The surface this nanobody covers is mostly helical, mixing hydrophobic and charged side chains, with adjoining strands and loops. It belongs to a predicted transcriptional regulator from Gammaproteobacteria.

Target sequence: MTTARIGVMPEHMIRRRMLAIAKGAYIPEPGEPKVWYASMKAASAVFSEENMNLLRIIDEKKPETVSELAELTGRAKSNLSVTLKNLEQKSLIRMVAGKGKAKKPVAMFTDVEIVISLAFERRFEALQVA

Starting nanobody: QVQLQESGGGLVQAGGSLRLSCAASGGISNIQLMAWFRQAPGKAREFAAGIIVESGTKDYEDSVKGRFTISRDNAKNTMYLQMNSLKPEDTAVYYCAAHGLVWDEEKGDFEDYIYWGKGTQVTVSS

Folding the sequences together gives this model.
Amino acid sequence: MTTARIGVMPEHMIRRRMLAIAKGAYIPEPGEPKVWYASMKAASAVFSEENMNLLRIIDEKKPETVSELAELTGRAKSNLSVTLKNLEQKSLIRMVAGKGKAKKPVAMFTDVEIVISLAFERRFEALQVA
Amino acid sequence: QVQLQESGGGLVQAGGSLRLSCAASGGISNIQLMAWFRQAPGKAREFAAGIIVESGTKDYEDSVKGRFTISRDNAKNTMYLQMNSLKPEDTAVYYCAAHGLVWDEEKGDFEDYIYWGKGTQVTVSS
């Protein structure tokens, strides 16, 4: 099982990094965080205790359906479906073929490292984007 | 798989206008930036304009700033490039691009990925 490294820095630096990558002006280093959030508040909304507990249950119990996960968590299936869609859009899970026609969640990772780094911020502030 | 389809290219006289479209399909998840690149004959492909998907913030290469306008219709999952005051040096194949992240199961990490369209020719005559 793998660790996701995610970064936090001001939005304008995230924007400069993305544009520089698209322009071919910047090549991310091996191990550099590839997912960046504009604040610790934004990151904590995604990596909340509730969401991390859900990922743990998905990884440990390996439910075959959303209904099984609903039973395991005591949550309404409709609310869970919305949560799972949001988590999939954020690449925390994948929804894959399960038994029959049902889809099942699979956790993409079990561990998260959050990076706040002045060195990265200085690097991205200095990027030539014009 | 993400698929990008450009349209709207063609031949136009200098000073004229064209509007390029890029339709995206195939389950676009984790795409963070969409952009137009162009490649003139004998030259490298270069950035022309880009738009951040979430915020709508736009960026332009200096030579097109003020003449080109990028926009995106979230409902139709379509990006546009309005090109005004066209010059012969704008002659190029214009490519739609989308940059995002894809989970690589073998590496256990995200990979940067750029999806490219097939390109549409823009020719500006003197």

All structures and outcomes here are computed rather than measured, so real binding may differ. Residues are numbered sequentially along each chain, not by an antibody scheme, and every mutation is in the binder.

What does N30K+D59S do to the starting design? Asn30 in CDR1 grazes target Gln89 and Ser91, while Asp59 in CDR2 rests on target Leu19 and forms a salt bridge with Lys23.

Prediction: Modelled binding is about unchanged, and the start remains the running best. Lys30 hydrogen-bonds to the backbone of target Gln89, and Ser59 to target Glu11. The pose shifts, and the new contacts may simply offset those lost.

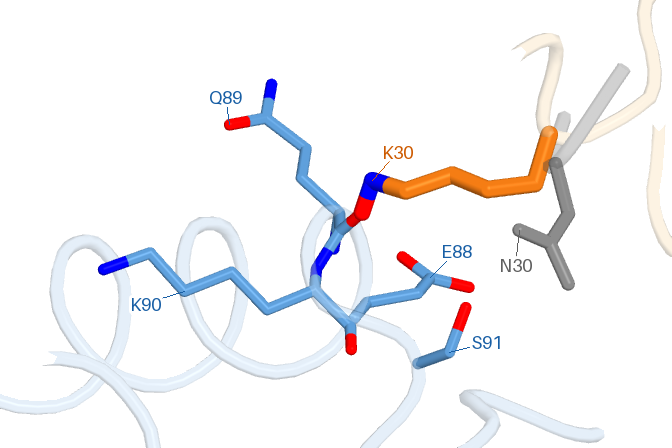
N30K beside target Gln89 and Ser91, with the old side chain gray, the new one orange and target residues blue. In every panel, a dashed line is a polar contact in that particular model; the text goes by what most predictions agree on, which may be fewer bonds.

How does W103D+E105D fare in CDR3? Trp103 lies against target Met108, and Glu105 pairs with target Arg94.

Prediction: The variant is far less likely to bind, by the model, and cannot be placed reliably. Aspartate lacks tryptophan's broad nonpolar face and glutamate's reach, so either loss could be responsible.

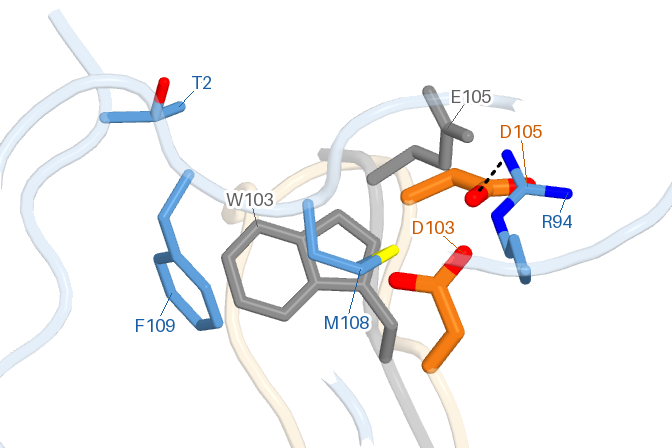
W103D+E105D with target Arg94 and Met108.

What follows from L33R+D59I? Leu33 in CDR1 sits among target Met18, Leu19 and Ala22, and Asp59 bridges to target Lys23.

Prediction: This pair is predicted to diminish binding sharply, leaving no dependable pose. Arginine probably brings charge into a hydrophobic patch, while isoleucine cannot keep the salt bridge.

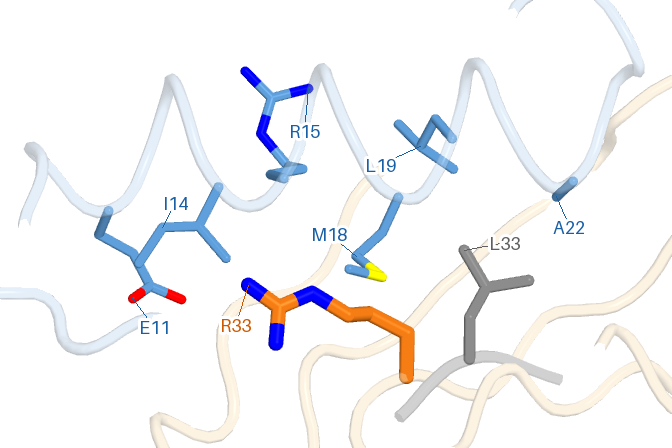
L33R with target Met18, Leu19 and Ala22.

What about N30R+F110Y? Asn30 has only its glancing contacts, whereas Phe110 in CDR3 nestles against target Lys34, Val35 and Ser91.

Prediction: Expected binding stays about level, so neither mutation is kept. Arg30 lies along target Gln89 and Lys90. Tyr110 touches target Lys34 and Met108 and hydrogen-bonds to the Ser91 backbone, suggesting that this site accepts either aromatic ring.

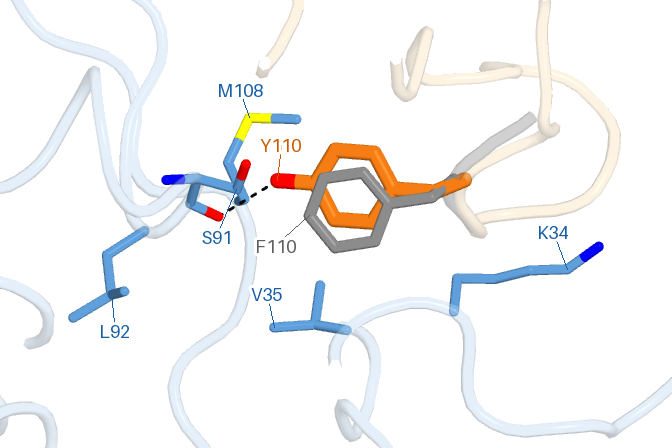
F110Y among target Lys34, Val35, Ser91 and Met108.

Where does N30Q+E111Q lead? Asn30 skims target Gln89 and Ser91, and Glu111 in CDR3 hardly reaches target Lys34.

Prediction: The variant is about as likely to bind as the start, by the model, and is set aside. Gln30 gains a hydrogen bond to target Ser91, perhaps worth little where water competes, and Gln111 stays at the margin.

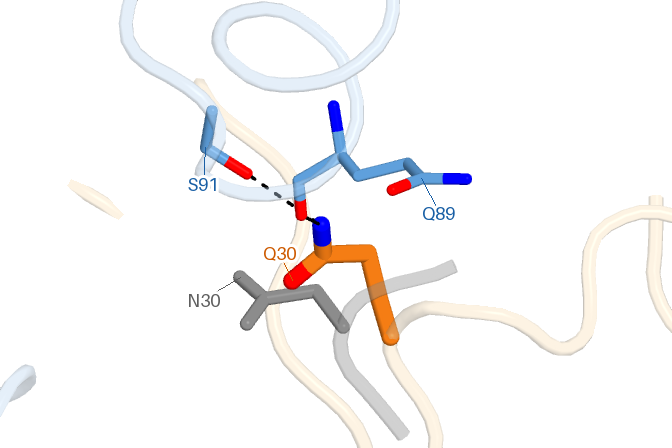
N30Q near target Gln89 and Ser91.

What happens when two of these mutations are recombined as N30Q+F110Y? Both original residues meet target Ser91, with Phe110 also covering target Lys34 and Val35.

Prediction: Computed binding again holds steady, and the start stays. Gln30 only brushes the target this time. Tyr110 repeats its bond to the backbone of target Ser91 and contacts Met108 and Phe109 there, but packing lost at binder Phe37 and Thr57 may cancel any gain.

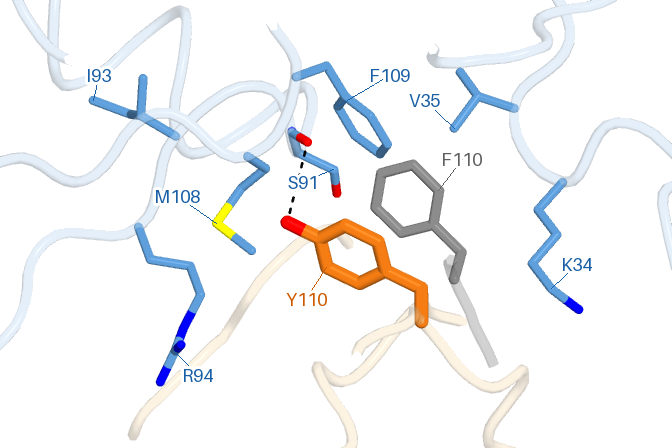
F110Y with target Ser91, Met108 and Phe109.

How does CDR2 respond to I52T+S55T? Ile52 leans on target Arg15 and Met18, and Ser55 just reaches target Glu11.

Prediction: The pair is predicted to boost binding and becomes the running best. Thr52 keeps contact with target Arg15, and Thr55 hydrogen-bonds to target Glu11. Elsewhere, binder His99 meets target Met18, and binder Asp112 switches its salt bridge from target Lys34 to Arg17. Small polar side chains may suit this charged stretch of helix, though neither mutation is tested alone.

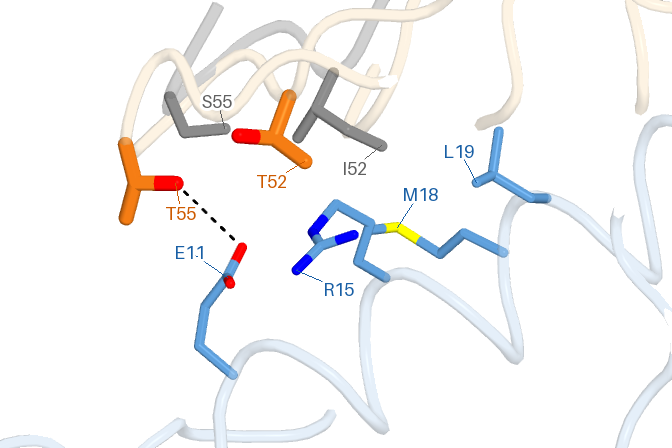
I52T+S55T with target Glu11, Arg15 and Met18.

With both threonines carried forward, what does T57Q+W103Q do? Thr57 in CDR2 touches target Arg15, and Trp103 now spans target Arg94 and Met108.

Prediction: By the model, this variant is less likely to bind than the running best. Gln57 contacts target Glu11 instead. Gln103 keeps the same neighbours but probably covers them less well than an indole ring, although the change at 57 may also contribute.

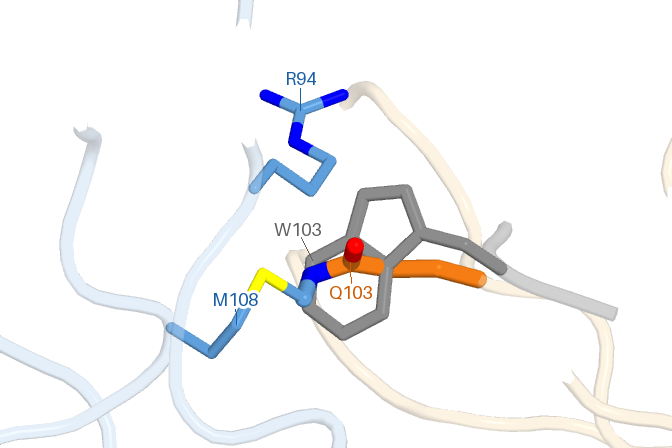
W103Q beside target Arg94 and Met108.

What comes of Q32I+T52K? Gln32 in CDR1 rests on target Met18, and Thr52 on target Arg15.

Prediction: Binding is expected to diminish greatly, and no trustworthy pose emerges. A long, positive lysine beside target Arg15 is a plausible cause, but the branched Ile32 cannot be excluded.

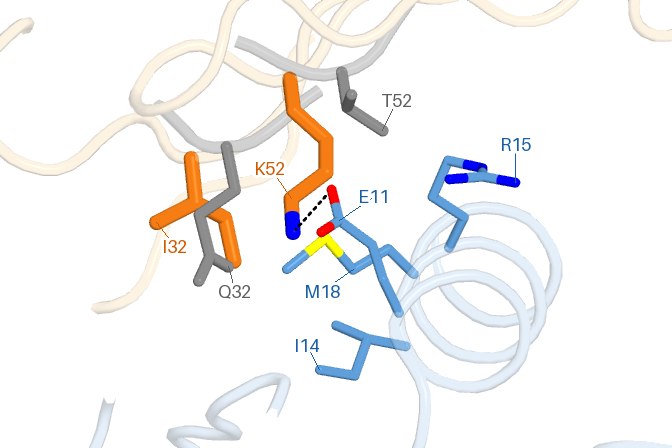
Q32I+T52K with target Arg15 and Met18.

How does L33F+I114D compare? In the running best, Leu33 contacts target Met18 and Leu19, and Ile114 in CDR3 contacts target Ile21 and Ala22.

Prediction: The model finds this variant much less likely to bind and settles on no clear placement. Phenylalanine may crowd the helix, and aspartate would set a charge against nonpolar side chains.

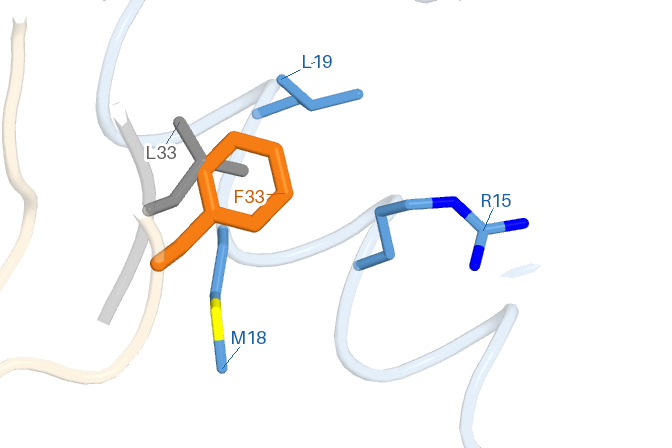
L33F near target Arg15, Met18 and Leu19.

What is the effect of Q32W+E111D? Gln32 touches target Met18, and Glu111 forms a salt bridge with target Lys34 in the running best.

Prediction: These mutations are predicted to diminish binding. Trp32 spreads over target Met18, Lys34 and Val35, while the shorter Asp111 scarcely reaches that lysine. The lost bridge may outweigh the added packing, or the large ring may fit awkwardly.

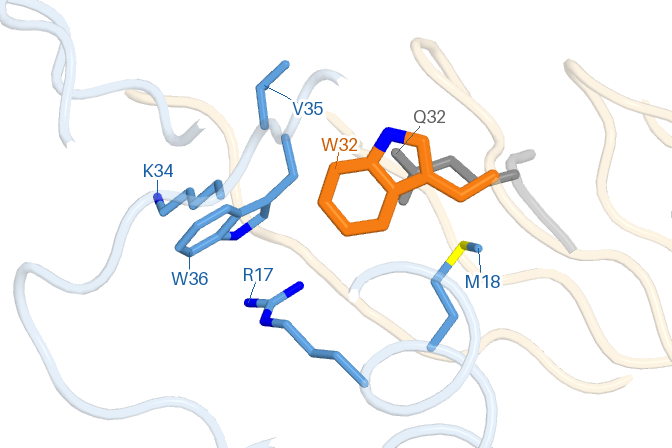
Q32W with target Met18, Lys34 and Val35.

And N30I+D112S? Asn30 grazes target Glu88, Gln89 and Ser91. Asp112 in CDR3 pairs with target Arg17 and lies against target Ile21 and Pro28.

Prediction: Binding becomes less likely, by the model. Ile30 settles on target Ser91, but Ser112 retains only a faint contact with target Ile21. A new salt bridge from binder Asp109 to target Lys34 apparently cannot make up for this and for packing lost at binder His99 and Trp103.

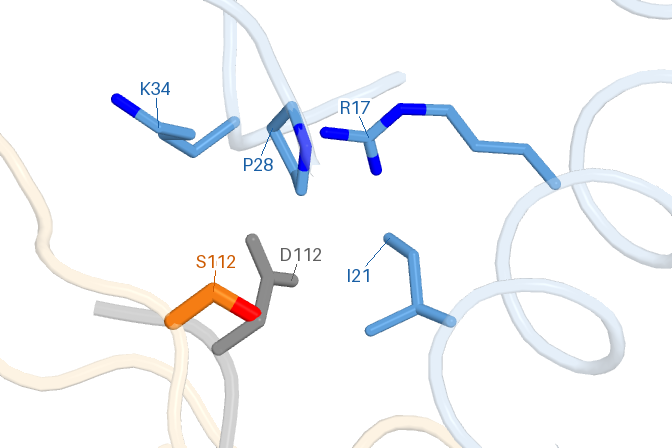
D112S with target Arg17, Ile21 and Pro28.

What does L33E+E105Q bring? Leu33 lies on target Met18 and Leu19, and Glu105 bridges to target Arg94.

Prediction: The pair is predicted to diminish binding severely, with no reliable pose. Burying glutamate on a hydrophobic patch is probably costly, and neutral glutamine gives up the charge pairing.

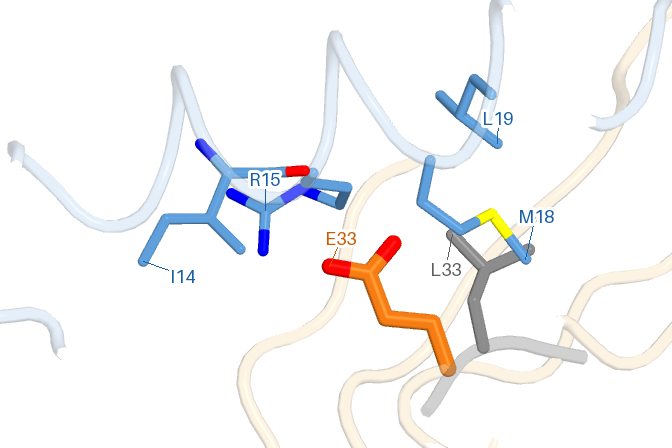
L33E beside target Met18 and Leu19.

How does CDR1 take N30R+Q32L? Asn30 still skims target Glu88, Gln89 and Ser91, and Gln32 sits on target Met18.

Prediction: This variant is more likely to bind, by the model, and takes over as the running best. Arg30 hydrogen-bonds to target Ser91 and the Lys90 backbone, while Leu32 offers target Met18 a nonpolar partner. Binder Thr52 gains packing on that methionine and His99 bonds to its backbone, though Asp112 loses its bridge to target Arg17. A better fit around the methionine may explain the gain, since N30R changed little alongside F110Y, but neither mutation is isolated.

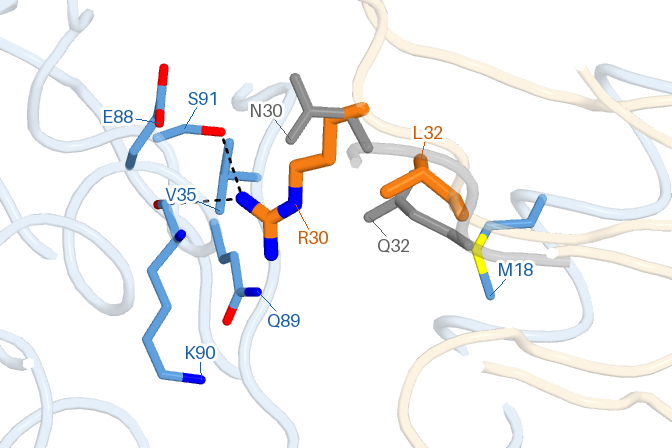
N30R+Q32L with target Met18, Lys90 and Ser91.

Building on that design, what does Y113E+I114V do? Tyr113 in CDR3 has no lasting target contact, and Ile114 touches target Ile21 and Ala22.

Prediction: The pair is predicted to boost binding and is kept. Glu113 likewise makes no stable contact, and Val114 retains only target Ile21, so the local contacts do not explain the gain. The loop may settle differently: binder Glu111 takes over the bridge to target Lys34, while binder Asp112 returns to target Arg17 and Pro28.

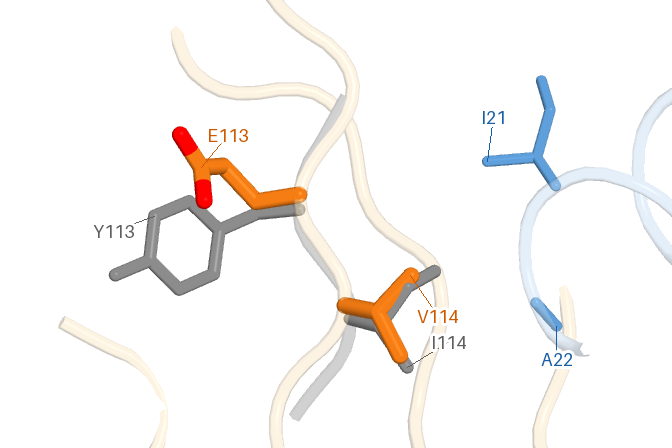
Y113E+I114V with target Ile21 and Ala22.

The overall best design carries N30R+Q32L+I52T+S55T+Y113E+I114V. By the model, it is far more likely to bind than the start, although its interface is predicted with only moderate confidence.

Final nanobody: QVQLQESGGGLVQAGGSLRLSCAASGGISRILLMAWFRQAPGKAREFAAGITVETGTKDYEDSVKGRFTISRDNAKNTMYLQMNSLKPEDTAVYYCAAHGLVWDEEKGDFEDEVYWGKGTQVTVSS

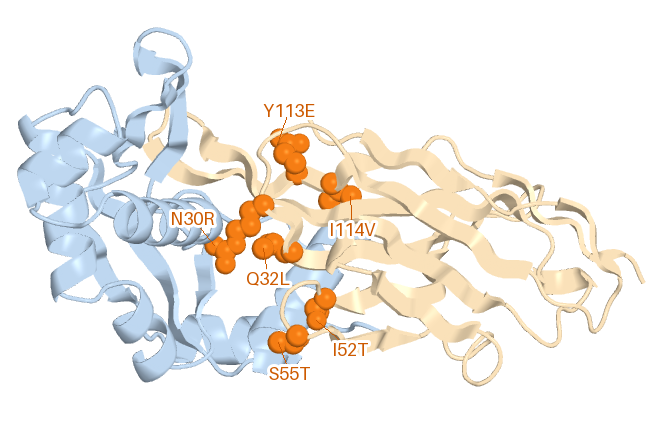
The whole final complex, with the target pale blue, the binder pale orange and side chains that differ from the start as orange spheres.

Against this target, the predictions favor moderately sized aliphatic side chains at binder positions 32, 33 and 114, covering target Met18, Leu19 and Ile21, with binder His99, Phe37 and Phe47 along the same helix. They favor threonines at binder 52 and 55, near target Arg15 and Glu11, and aromatic rings at binder 103 and 110, near target Met108. Position 110 accepts phenylalanine or tyrosine, and position 30 tolerates several polar residues.

Around this packing, the favored design sets acids against the target's positive charges: binder Asp59, Glu105, Glu111 and Asp112 meet target Arg15, Arg94, Lys34 and Arg17, respectively. The predictions argue against charge or extra bulk at binder 33, lysine at 52, aspartate at 114, losing the ring at 103, and shortening or removing the CDR3 acids that form salt bridges. Each of these cautions is inferred from paired mutations.